The target is a 4'-phosphopantetheinyl transferase domain-containing protein from unclassified Flavobacteriales, and the binder is a nanobody, with each chain numbered sequentially.

Target sequence: MPILQKKNNSVHQQIGVWHILESIDDLINLLKIKGFDVNNLLETKNELRLKQWLAVRLLLLEFYPNETINYDKFGKPFLANGVEISVSHANEYAAITLNTEKKCGIDIEKISTKVEKIKHKFLNEKELALANSFEKLTAFWCAKEALYKLYGEKELIFNEQLLLEPLNESLIKGTIKHGDKAEEHNLVVEKIDDFLLVYTI

Starting nanobody: QVKLQESGGGLVQPGGSLRLSCASSVPLSGILVMGWYRQAPGKQRELVAGINSNGLIDYADSVKGRFTISRDDAKNTVFLQMNSLTTEDTAVYYCNARKGVNRKVKDYWGQGTQVTVSS

In silico complex, binder last:
């Protein structure tokens, strides 16, 4: 069952979230109704991964029914119509963002203790001092993953080249540093049950 | 490659109504976003209303509740119904289309149509 996010949606930017409650057969049937070629399914034994893969395609087809997700040499998804796309999934959720104006990134994660073990790998000292809860740690991880997806190339050092400045509870200013260049992107943080959804605007 | 032709502009009294039309040379199903922009003398061009390929609609705050964008796919035409007009709505109104071309989104613009609100 899809959950459409209305915040920061515009004719140029769209956010979609799917709460996966359906069976694999139900998801396949929904895709058939939308004209998806079911001969091109992901080959996997992992049921959750297949459900997430199907839900991402359902989300795409809600917005662009004639598009297919392709991948470039860095594994970044792209569409033939030139609309920028970013996808994420975690457990029973799939998320997509689409943008006709600029690059975009999205990440969804369950709030958990997993990020505690790696926080020094992805946060600098200033960011470590600000991340005083599992929720904030998870938000910073999601924000850097979204920025990395927006960047779309390999080999960024998260604690050095992706910088975060929280502006308030739901808004983070992110900076991507590469060489002498710095790109600024604002990110929205939204909570969905025990998950965080973070996307660039 | 996309040609846009606006019509429906003119002179109208405050409180009046006008309906703008934008005819596209290509089917609307192939266009990502259709929009109306306006430019008053000495000001920058600003978005008035937009409609995308899946029916999402945006309005500028200054026109919400007064203007309505719609589309007719059979006629390849987008409309802007403008009600309760004020002198602040005086501008050249431009139709815009955003279309995917070779993995890039391109903008196409019409020539504009003058709307003048004056008593």
């Amino acid at each position: 069952m899809p959950i459409l996010q209305k915040k920061n949606n515009s004719v140029h930017q769209q956010i979609g979230v799917w709460h996966i409650l359906e069976s694999i057969d139900d998801l396949i049937n929904l895709l058939k109704i939308k004209g998806f070629d079911v001969n091109n399914l992901l080959e996997t034994k992992n049921e959750l991964r297949l459900k997430q893969w199907l839900a991402v395609r359902l989300l795409l087809l809600e917005f662009y029914p004639n598009e297919t997700i392709n991948y470039d040499k860095f594994g970044k998804p792209f569409l033939a119509n030139g609309v920028e796309i970013s996808v994420s999934h975690a457990n029973e959720y799939a998320a997509i963002t689409l943008n006709t104006e600029k690059k975009c990134g999205i990440d969804i994660e369950k709030i958990s203790t997993k990020v505690e073990k790696i926080k020094h790998k992805f946060l600098n000292e200033k960011e470590l001092a600000l991340a005083n809860s599992f929720e904030k740690l998870t938000a910073f991880w999601c924000a850097k993953e979204a920025l990395y997806k927006l960047y779309g190339e390999k080999e960024l050092i998260f604690n050095e080249q992706l910088l975060l400045e929280p502006l308030n509870e739901s808004l983070i200013k992110g900076t991507i540093k590469h060489g002498d260049k710095a790109e600024e992107h604002n990110l929205v943080v939204e909570k969905i049950d025990d998950f965080l959804l973070v996307y660039t605007i | 490659q996309v040609k846009l032709q606006e019509s429906g502009g003119g002179l109208v009294q405050p409180g009046g109504s006008l309906r703008l039309s934008c005819a596209s040379s290509v089917p609307l199903s192939g266009i990502l976003v259709m929009g109306w922009y306006r430019q008053a003398p000495g000001k920058q061009r600003e978005l008035v209303a937009g409609i995308n390929s899946n029916g999402l609609i945006d309005y500028a705050d200054s026109v919400k509740g007064r203007f309505t964008i719609s589309r007719d796919d059979a006629k390849n035409t987008v409309f802007l119904q403008m009600n309760s007009l004020t002198t602040e709505d005086t501008a050249v109104y431009y139709c815009n289309a955003r279309k995917g071309v070779n993995r890039k989104v391109k903008d196409y613009w019409g020539q504009g149509t003058q709307v003048t609100v004056s008593s």

Every structure here is a computer model, and every verdict on binding is a prediction drawn from how the modelled interface scores, not a laboratory measurement.

### V33W, N52T and L56S

What happens when CDR1 swaps a medium-sized Val33 for bulky tryptophan, while CDR2 trades Asn52 for threonine and greasy Leu56 for small, polar serine? The modelled interface deteriorates sharply, and the starting design stays the running best. In that design, the binder's Val33 touches the target's Val11 and His12, Asn52 rests against Val11, and Leu56 covers Ser10. The triple mutant gives no trustworthy placement on the target, so its new contacts can't be read. Tryptophan may simply be too large here, but the three mutations can't be separated.

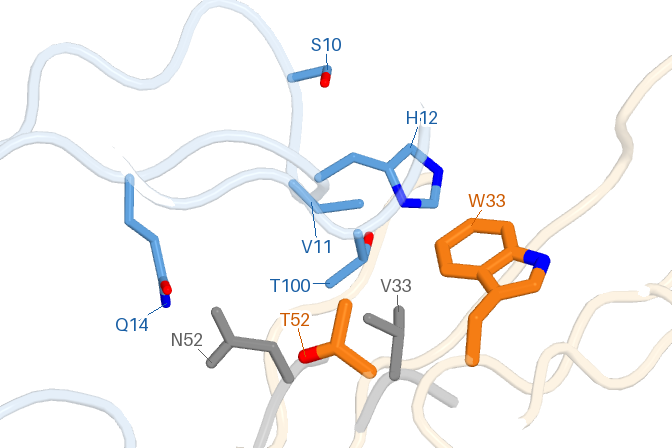
V33W and N52T in close-up, with the old side chains in gray, the new ones in orange and the target's Ser10, Val11, His12, Gln14 and Thr100 in blue. Only one of the repeated predictions is pictured each time, with dashes for its possible hydrogen bonds; the text follows the consensus of the predictions, so the two can differ.

### V33F, V101P and R103Y

Does a different aromatic ring suit position 33, if CDR3 also takes V101P and R103Y? Again the modelled interface deteriorates by a wide margin, so the starting design is kept. Before the change, Val33 sits on the target's Val11 and His12, Val101 only grazes Asn81, and Arg103 lies along Phe78. None of these contacts can be followed into the variant, whose modelled position is unreliable. Phenylalanine is also bulkier than valine, which may count against it, though proline's rigidity in CDR3 could matter just as much.

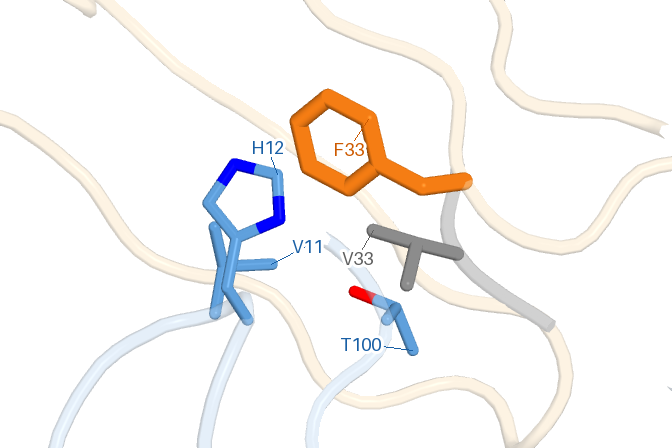
V33F in close-up, beside the target's Val11, His12 and Thr100.

### K106Q

Can CDR3 give up the positive charge of Lys106 for a neutral glutamine? The modelled interface holds steady, and the running best doesn't change. Neither lysine nor glutamine makes a lasting contact with the target. The one recorded difference is nearby, where the binder's Arg103 now also touches the target's Ala80. With no partner at position 106, the lost charge probably has little to act on.

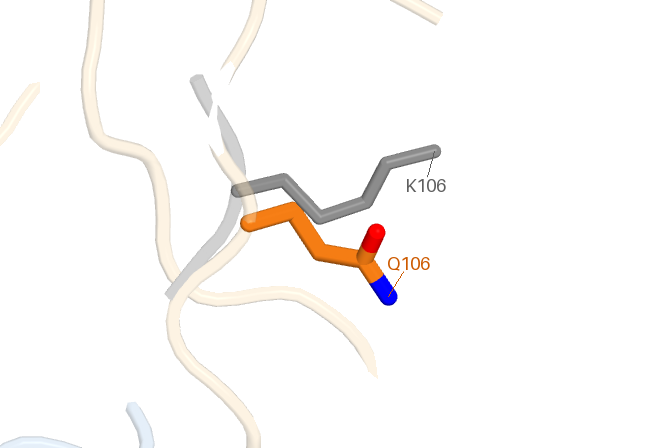
K106Q in close-up, with no target residue near enough to be drawn.

### L32N, V33A and N52T

What if CDR1 becomes more polar at Leu32 and smaller at Val33, with N52T alongside in CDR2? The prediction falls steeply, and the starting design remains the running best. There, Leu32 nestles among the target's Tyr64, Asn81 and Val83, while Val33 and Asn52 both meet Val11. The variant has no dependable pose to compare. Polar asparagine is likely a poor stand-in for leucine beside Tyr64 and Val83, but the other two mutations may share the blame.

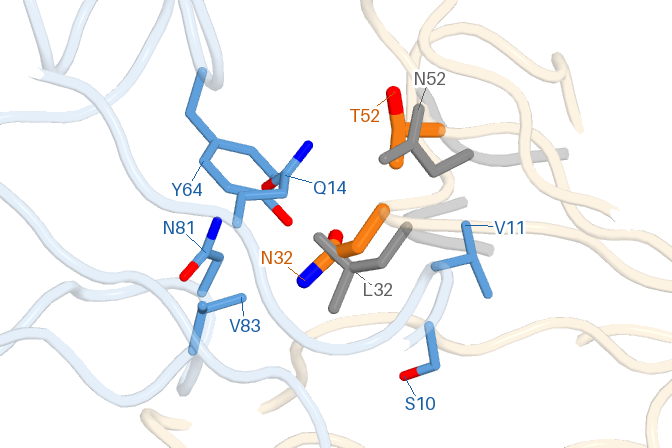
L32N and N52T in close-up, with the target's Ser10, Val11, Gln14, Tyr64, Asn81 and Val83.

### L56M, D58E and R103G

Here CDR2 gets two longer side chains, methionine at 56 and glutamate at 58, while CDR3 loses the whole Arg103 side chain to glycine. Does the trade pay? The modelled interface improves, and all three mutations are carried forward. Leu56 reached only the target's Ser10, whereas Met56 also touches Asn8 and Val11. Glu58 keeps the hydrogen bond from its side chain to the backbone of Val11, and still touches Ser10. Arg103's contact with Phe78 is gone, leaving Gly103 just brushing Ala80 and Gly82. The wider reach of Met56 is a plausible source of the gain, but the trial doesn't isolate it.

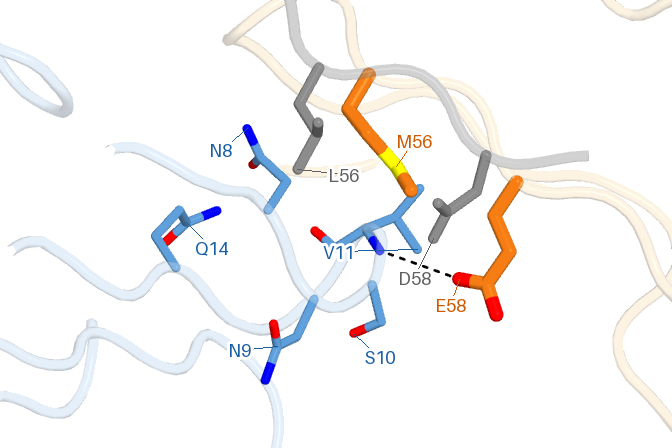
L56M and D58E in close-up, with the target's Asn8, Asn9, Ser10, Val11 and Gln14.

### N52L

Would a greasy leucine serve CDR2 better than the polar Asn52? No: the modelled interface deteriorates, and the running best keeps its asparagine. In that design, Asn52 hydrogen-bonds to the target's Asn8 and to the backbone of Val11, and also touches Val11. Leu52 has only a contact with Gln14. Some compensation appears, with Leu47 meeting Val11 and Asn54 bonding to the backbone of Glu62, but Val33 loses both Val11 and His12. Leucine's side chain can't hydrogen-bond, which probably explains part of the drop.

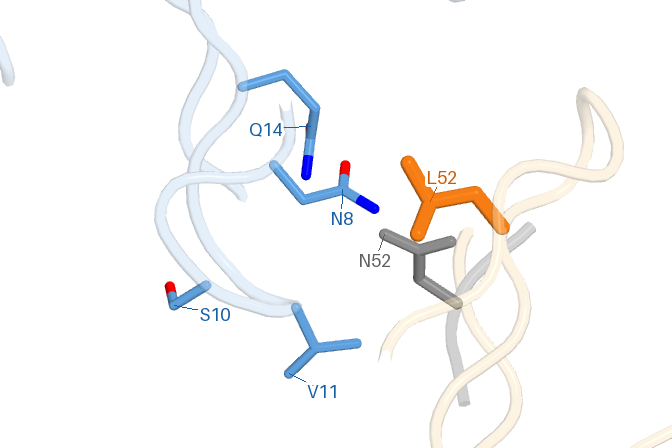
N52L in close-up, with the target's Asn8, Ser10, Val11 and Gln14.

### M56Y

Position 56 in CDR2 now holds methionine. Is an aromatic tyrosine any better? It is, by the model's reckoning: the interface improves, and Tyr56 joins the running best. Because this mutation comes alone, the gain belongs to it. Tyr56 touches the same target residues as Met56 did, namely Asn8, Ser10 and Val11. Around it, Asn54 gains a hydrogen bond to Gln14, while Asn52 loses its bond to the backbone of Val11. The contact list doesn't fully account for the gain, though tyrosine's broad ring with a polar end may suit this mixed patch.

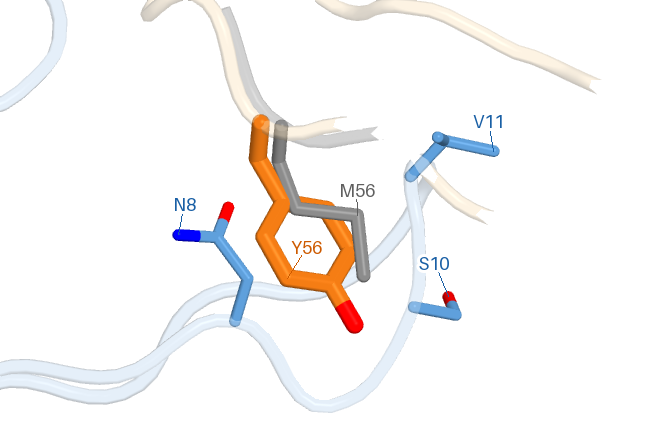
M56Y in close-up, against the target's Asn8, Ser10 and Val11.

### N54S

How much does the design depend on Asn54, also in CDR2, if the smaller serine replaces it? Hardly at all, it seems, as the modelled interface stays level and the running best stands. That is striking, because Asn54 hydrogen-bonds to the target's Gln14 and to the backbone of Phe63, and lies against Phe63 too. Ser54 merely skims Asn8 and Gln14. These bonds look impressive on paper, yet the prediction suggests they add little overall.

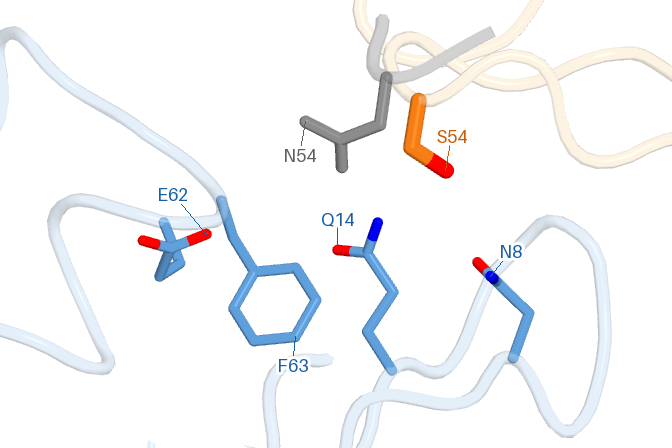
N54S in close-up, with the target's Asn8, Gln14, Glu62 and Phe63.

### N52L beside Tyr56

Does leucine at position 52 fare differently now that Tyr56 is its neighbour? This time the modelled interface deteriorates severely, and Asn52 is retained. Leu52 still touches the target's Val11, but the hydrogen bond from Asn52 to Asn8 disappears. Val33 also loses His12, and Asn54 loses its bonds to Gln14 and the backbone of Phe63. As before, a side chain that can't hydrogen-bond looks ill suited to this spot.

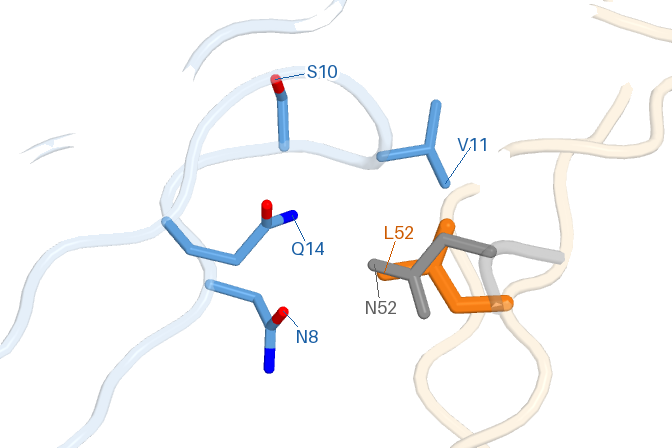
N52L beside Tyr56 in close-up, with the target's Asn8, Ser10, Val11 and Gln14.

### K104R

Lys104 and arginine are both positively charged. Does exchanging them in CDR3 matter? The model sees next to no difference, and the running best keeps Lys104. Both side chains make only glancing contact with the target's Asn81 and Gly82. Since the charge is preserved and the contact is slight, a flat result is unsurprising.

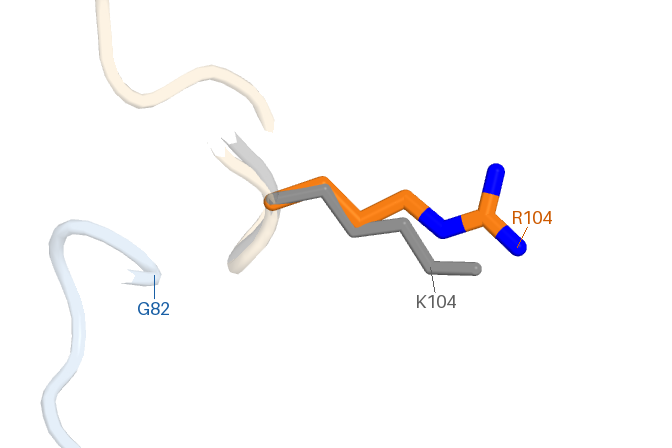
K104R in close-up, near the target's Gly82.

### V33P, N52S and E58D

What if CDR1 takes a rigid proline at 33 while CDR2 shrinks at two places, with serine at 52 and aspartate at 58? The modelled interface collapses, leaving the running best in place. Pro33 actually keeps Val33's contacts with the target's Val11, His12 and Thr100. The losses are elsewhere: Ser52 touches Val11 but no longer bonds to Asn8, and Asp58 only grazes Val11, without Glu58's contact with Ser10 or its bond to the Val11 backbone. Asn54's two hydrogen bonds vanish as well. Losing polar contacts at 52 and 58 probably hurts, although the shares can't be divided.

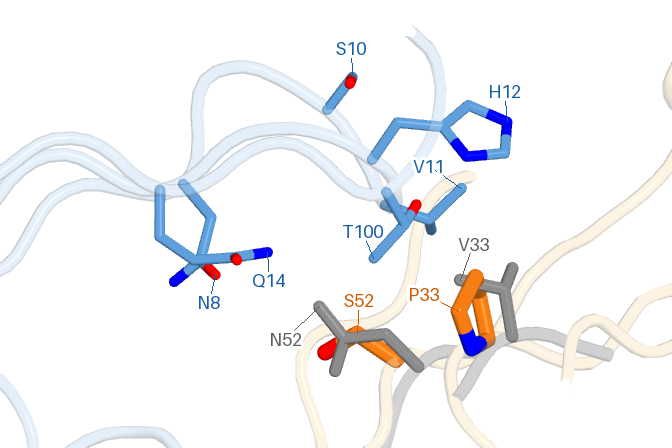
V33P and N52S in close-up, with the target's Asn8, Ser10, Val11, His12, Gln14 and Thr100.

### L32D, G50I and K104Y

Can CDR1 carry a negative charge at position 32, with a bulky isoleucine at Gly50 in CDR2 and a tyrosine at Lys104 in CDR3? The prediction worsens drastically, and none of the three is adopted. In the running best, Leu32 lies against the target's Tyr64, Val83 and Thr100, while Gly50 and Lys104 make only light contact. The variant's placement is too uncertain to interpret. A charged aspartate is probably unwelcome beside Tyr64 and Val83, but the extra bulk at 50 could be at fault too.

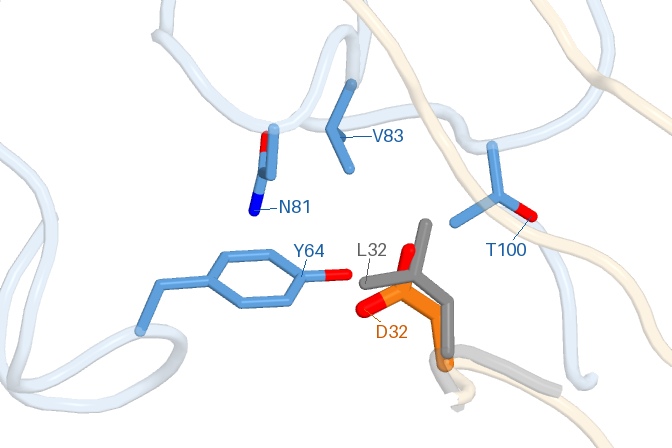
L32D in close-up, laid onto the earlier design's pose, with the target's Tyr64, Asn81, Val83 and Thr100.

### N52G

What remains if Asn52 in CDR2 loses its side chain entirely? A weaker design, according to the model: the interface deteriorates, and asparagine stays. Gly52 just skims the target's Val11, and the hydrogen bond to Asn8 is lost from this position. Asn54 picks up a bond to Asn8 instead, but gives up those to Gln14 and the backbone of Phe63. Glycine has no side chain with which to replace what asparagine did, a likely reason for the decline.

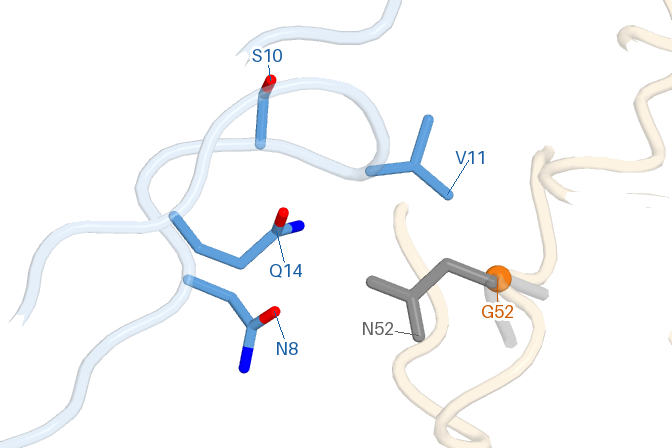
N52G in close-up, with the target's Asn8, Ser10, Val11 and Gln14.

### N54G, R98K and K104R

Could CDR2 drop the Asn54 side chain while CDR3 swaps one positive charge for another at both Arg98 and Lys104? The modelled interface improves, and all three mutations enter the running best. The contacts alone would not foretell it. Gly54 has no steady contact, so the bonds to the target's Gln14 and the Phe63 backbone go, and Lys98 keeps His12 but loses Arg98's salt bridge with Glu101. K104R had no real effect alone, so the gain more likely involves N54G, R98K or the combination. Which one matters is unresolved.

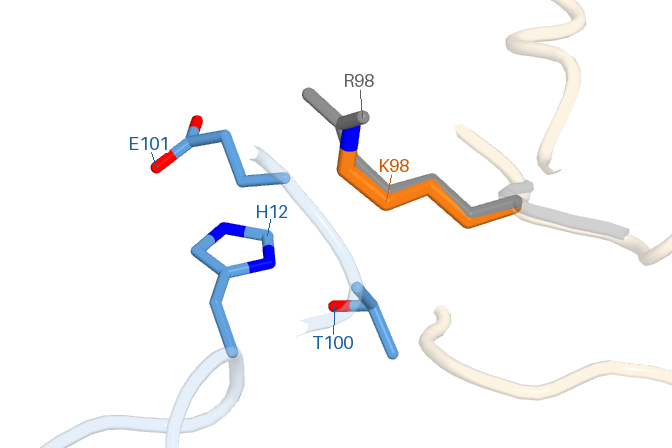
R98K in close-up, with the target's His12, Thr100 and Glu101.

### G100E

Is there room in CDR3 for a negatively charged glutamate in place of Gly100? Apparently not, as the modelled interface deteriorates drastically and Gly100 is kept. The glycine only brushes the target's Asn81, yet with Glu100 the model finds no reliable placement at all. This mutation is made alone, so the drop is its own. Added size, added charge or both may be to blame.

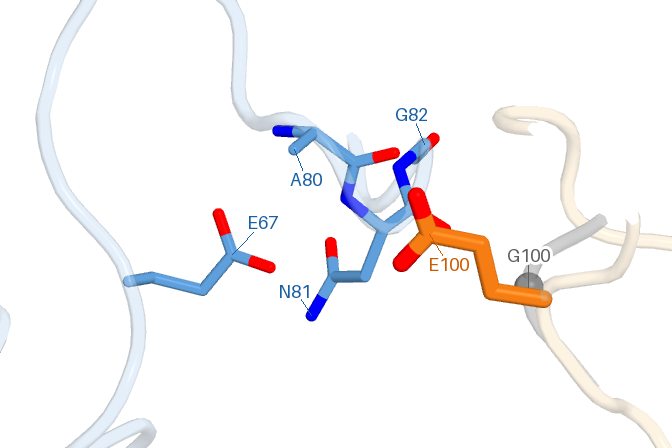
G100E in close-up, laid onto the earlier design's pose, with the target's Glu67, Ala80, Asn81 and Gly82.

### I51T

Does the greasy Ile51 in CDR2 need to stay greasy, or will a polar threonine do? Either serves about equally well: the modelled interface barely shifts, and the running best keeps isoleucine. Both side chains touch the target's Val11 only lightly, while neighbouring Asn52 gains a hydrogen bond to the Val11 backbone. With so slight a contact, polarity at 51 probably matters little.

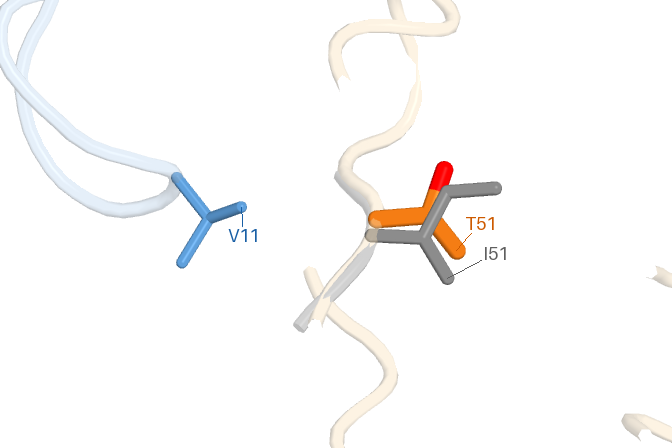
I51T in close-up, beside the target's Val11.

### The overall best

The best design is the one carrying N54G, R98K and K104R on top of Tyr56, Glu58 and Gly103, and its modelled interface is far better than the starting design's.

Final nanobody: QVKLQESGGGLVQPGGSLRLSCASSVPLSGILVMGWYRQAPGKQRELVAGINSGGYIEYADSVKGRFTISRDDAKNTVFLQMNSLTTEDTAVYYCNAKKGVNGRVKDYWGQGTQVTVSS

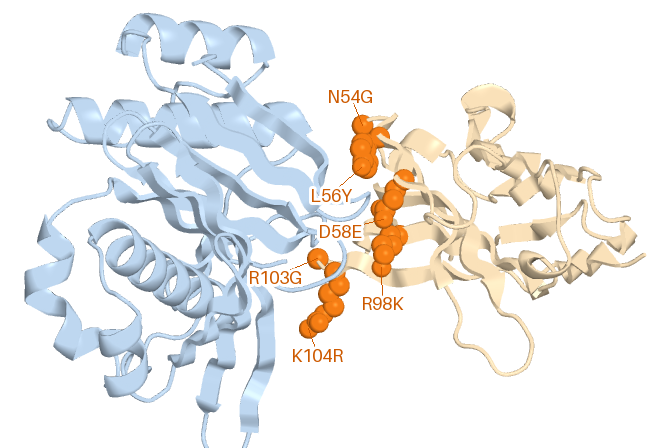
The whole final complex, with the target in pale blue, the binder in pale orange and the side chains that differ from the start as orange spheres.

### What this target wants from a binder

The predictions favor a CDR2 that grips the target's Asn8, Ser10 and Val11. Position 56 wants a large side chain, with tyrosine ahead of methionine. Position 52 wants asparagine: leucine and glycine both do worse alone, and threonine and serine appear only in failing combinations. Glutamate at 58 looks favorable, bonding to the Val11 backbone, but it was never tested alone.

In CDR1, a greasy Leu32 suits Tyr64 and Val83, and polar or charged replacements are best avoided. Val33 is worth keeping, since tryptophan, phenylalanine, alanine and proline all sit in designs that fail, though always with other mutations.

In CDR3, keep Gly100 small and uncharged. A lysine at 98, touching His12, belongs to the best design, but its own contribution is unknown. Positions 51, 104 and 106 tolerate the mild swaps tried alone.

The broader lesson is to weigh contacts rather than count them. Asn54's hydrogen bonds could be lost without predicted harm, while changing Gly100, which hardly meets the target, was ruinous in the model.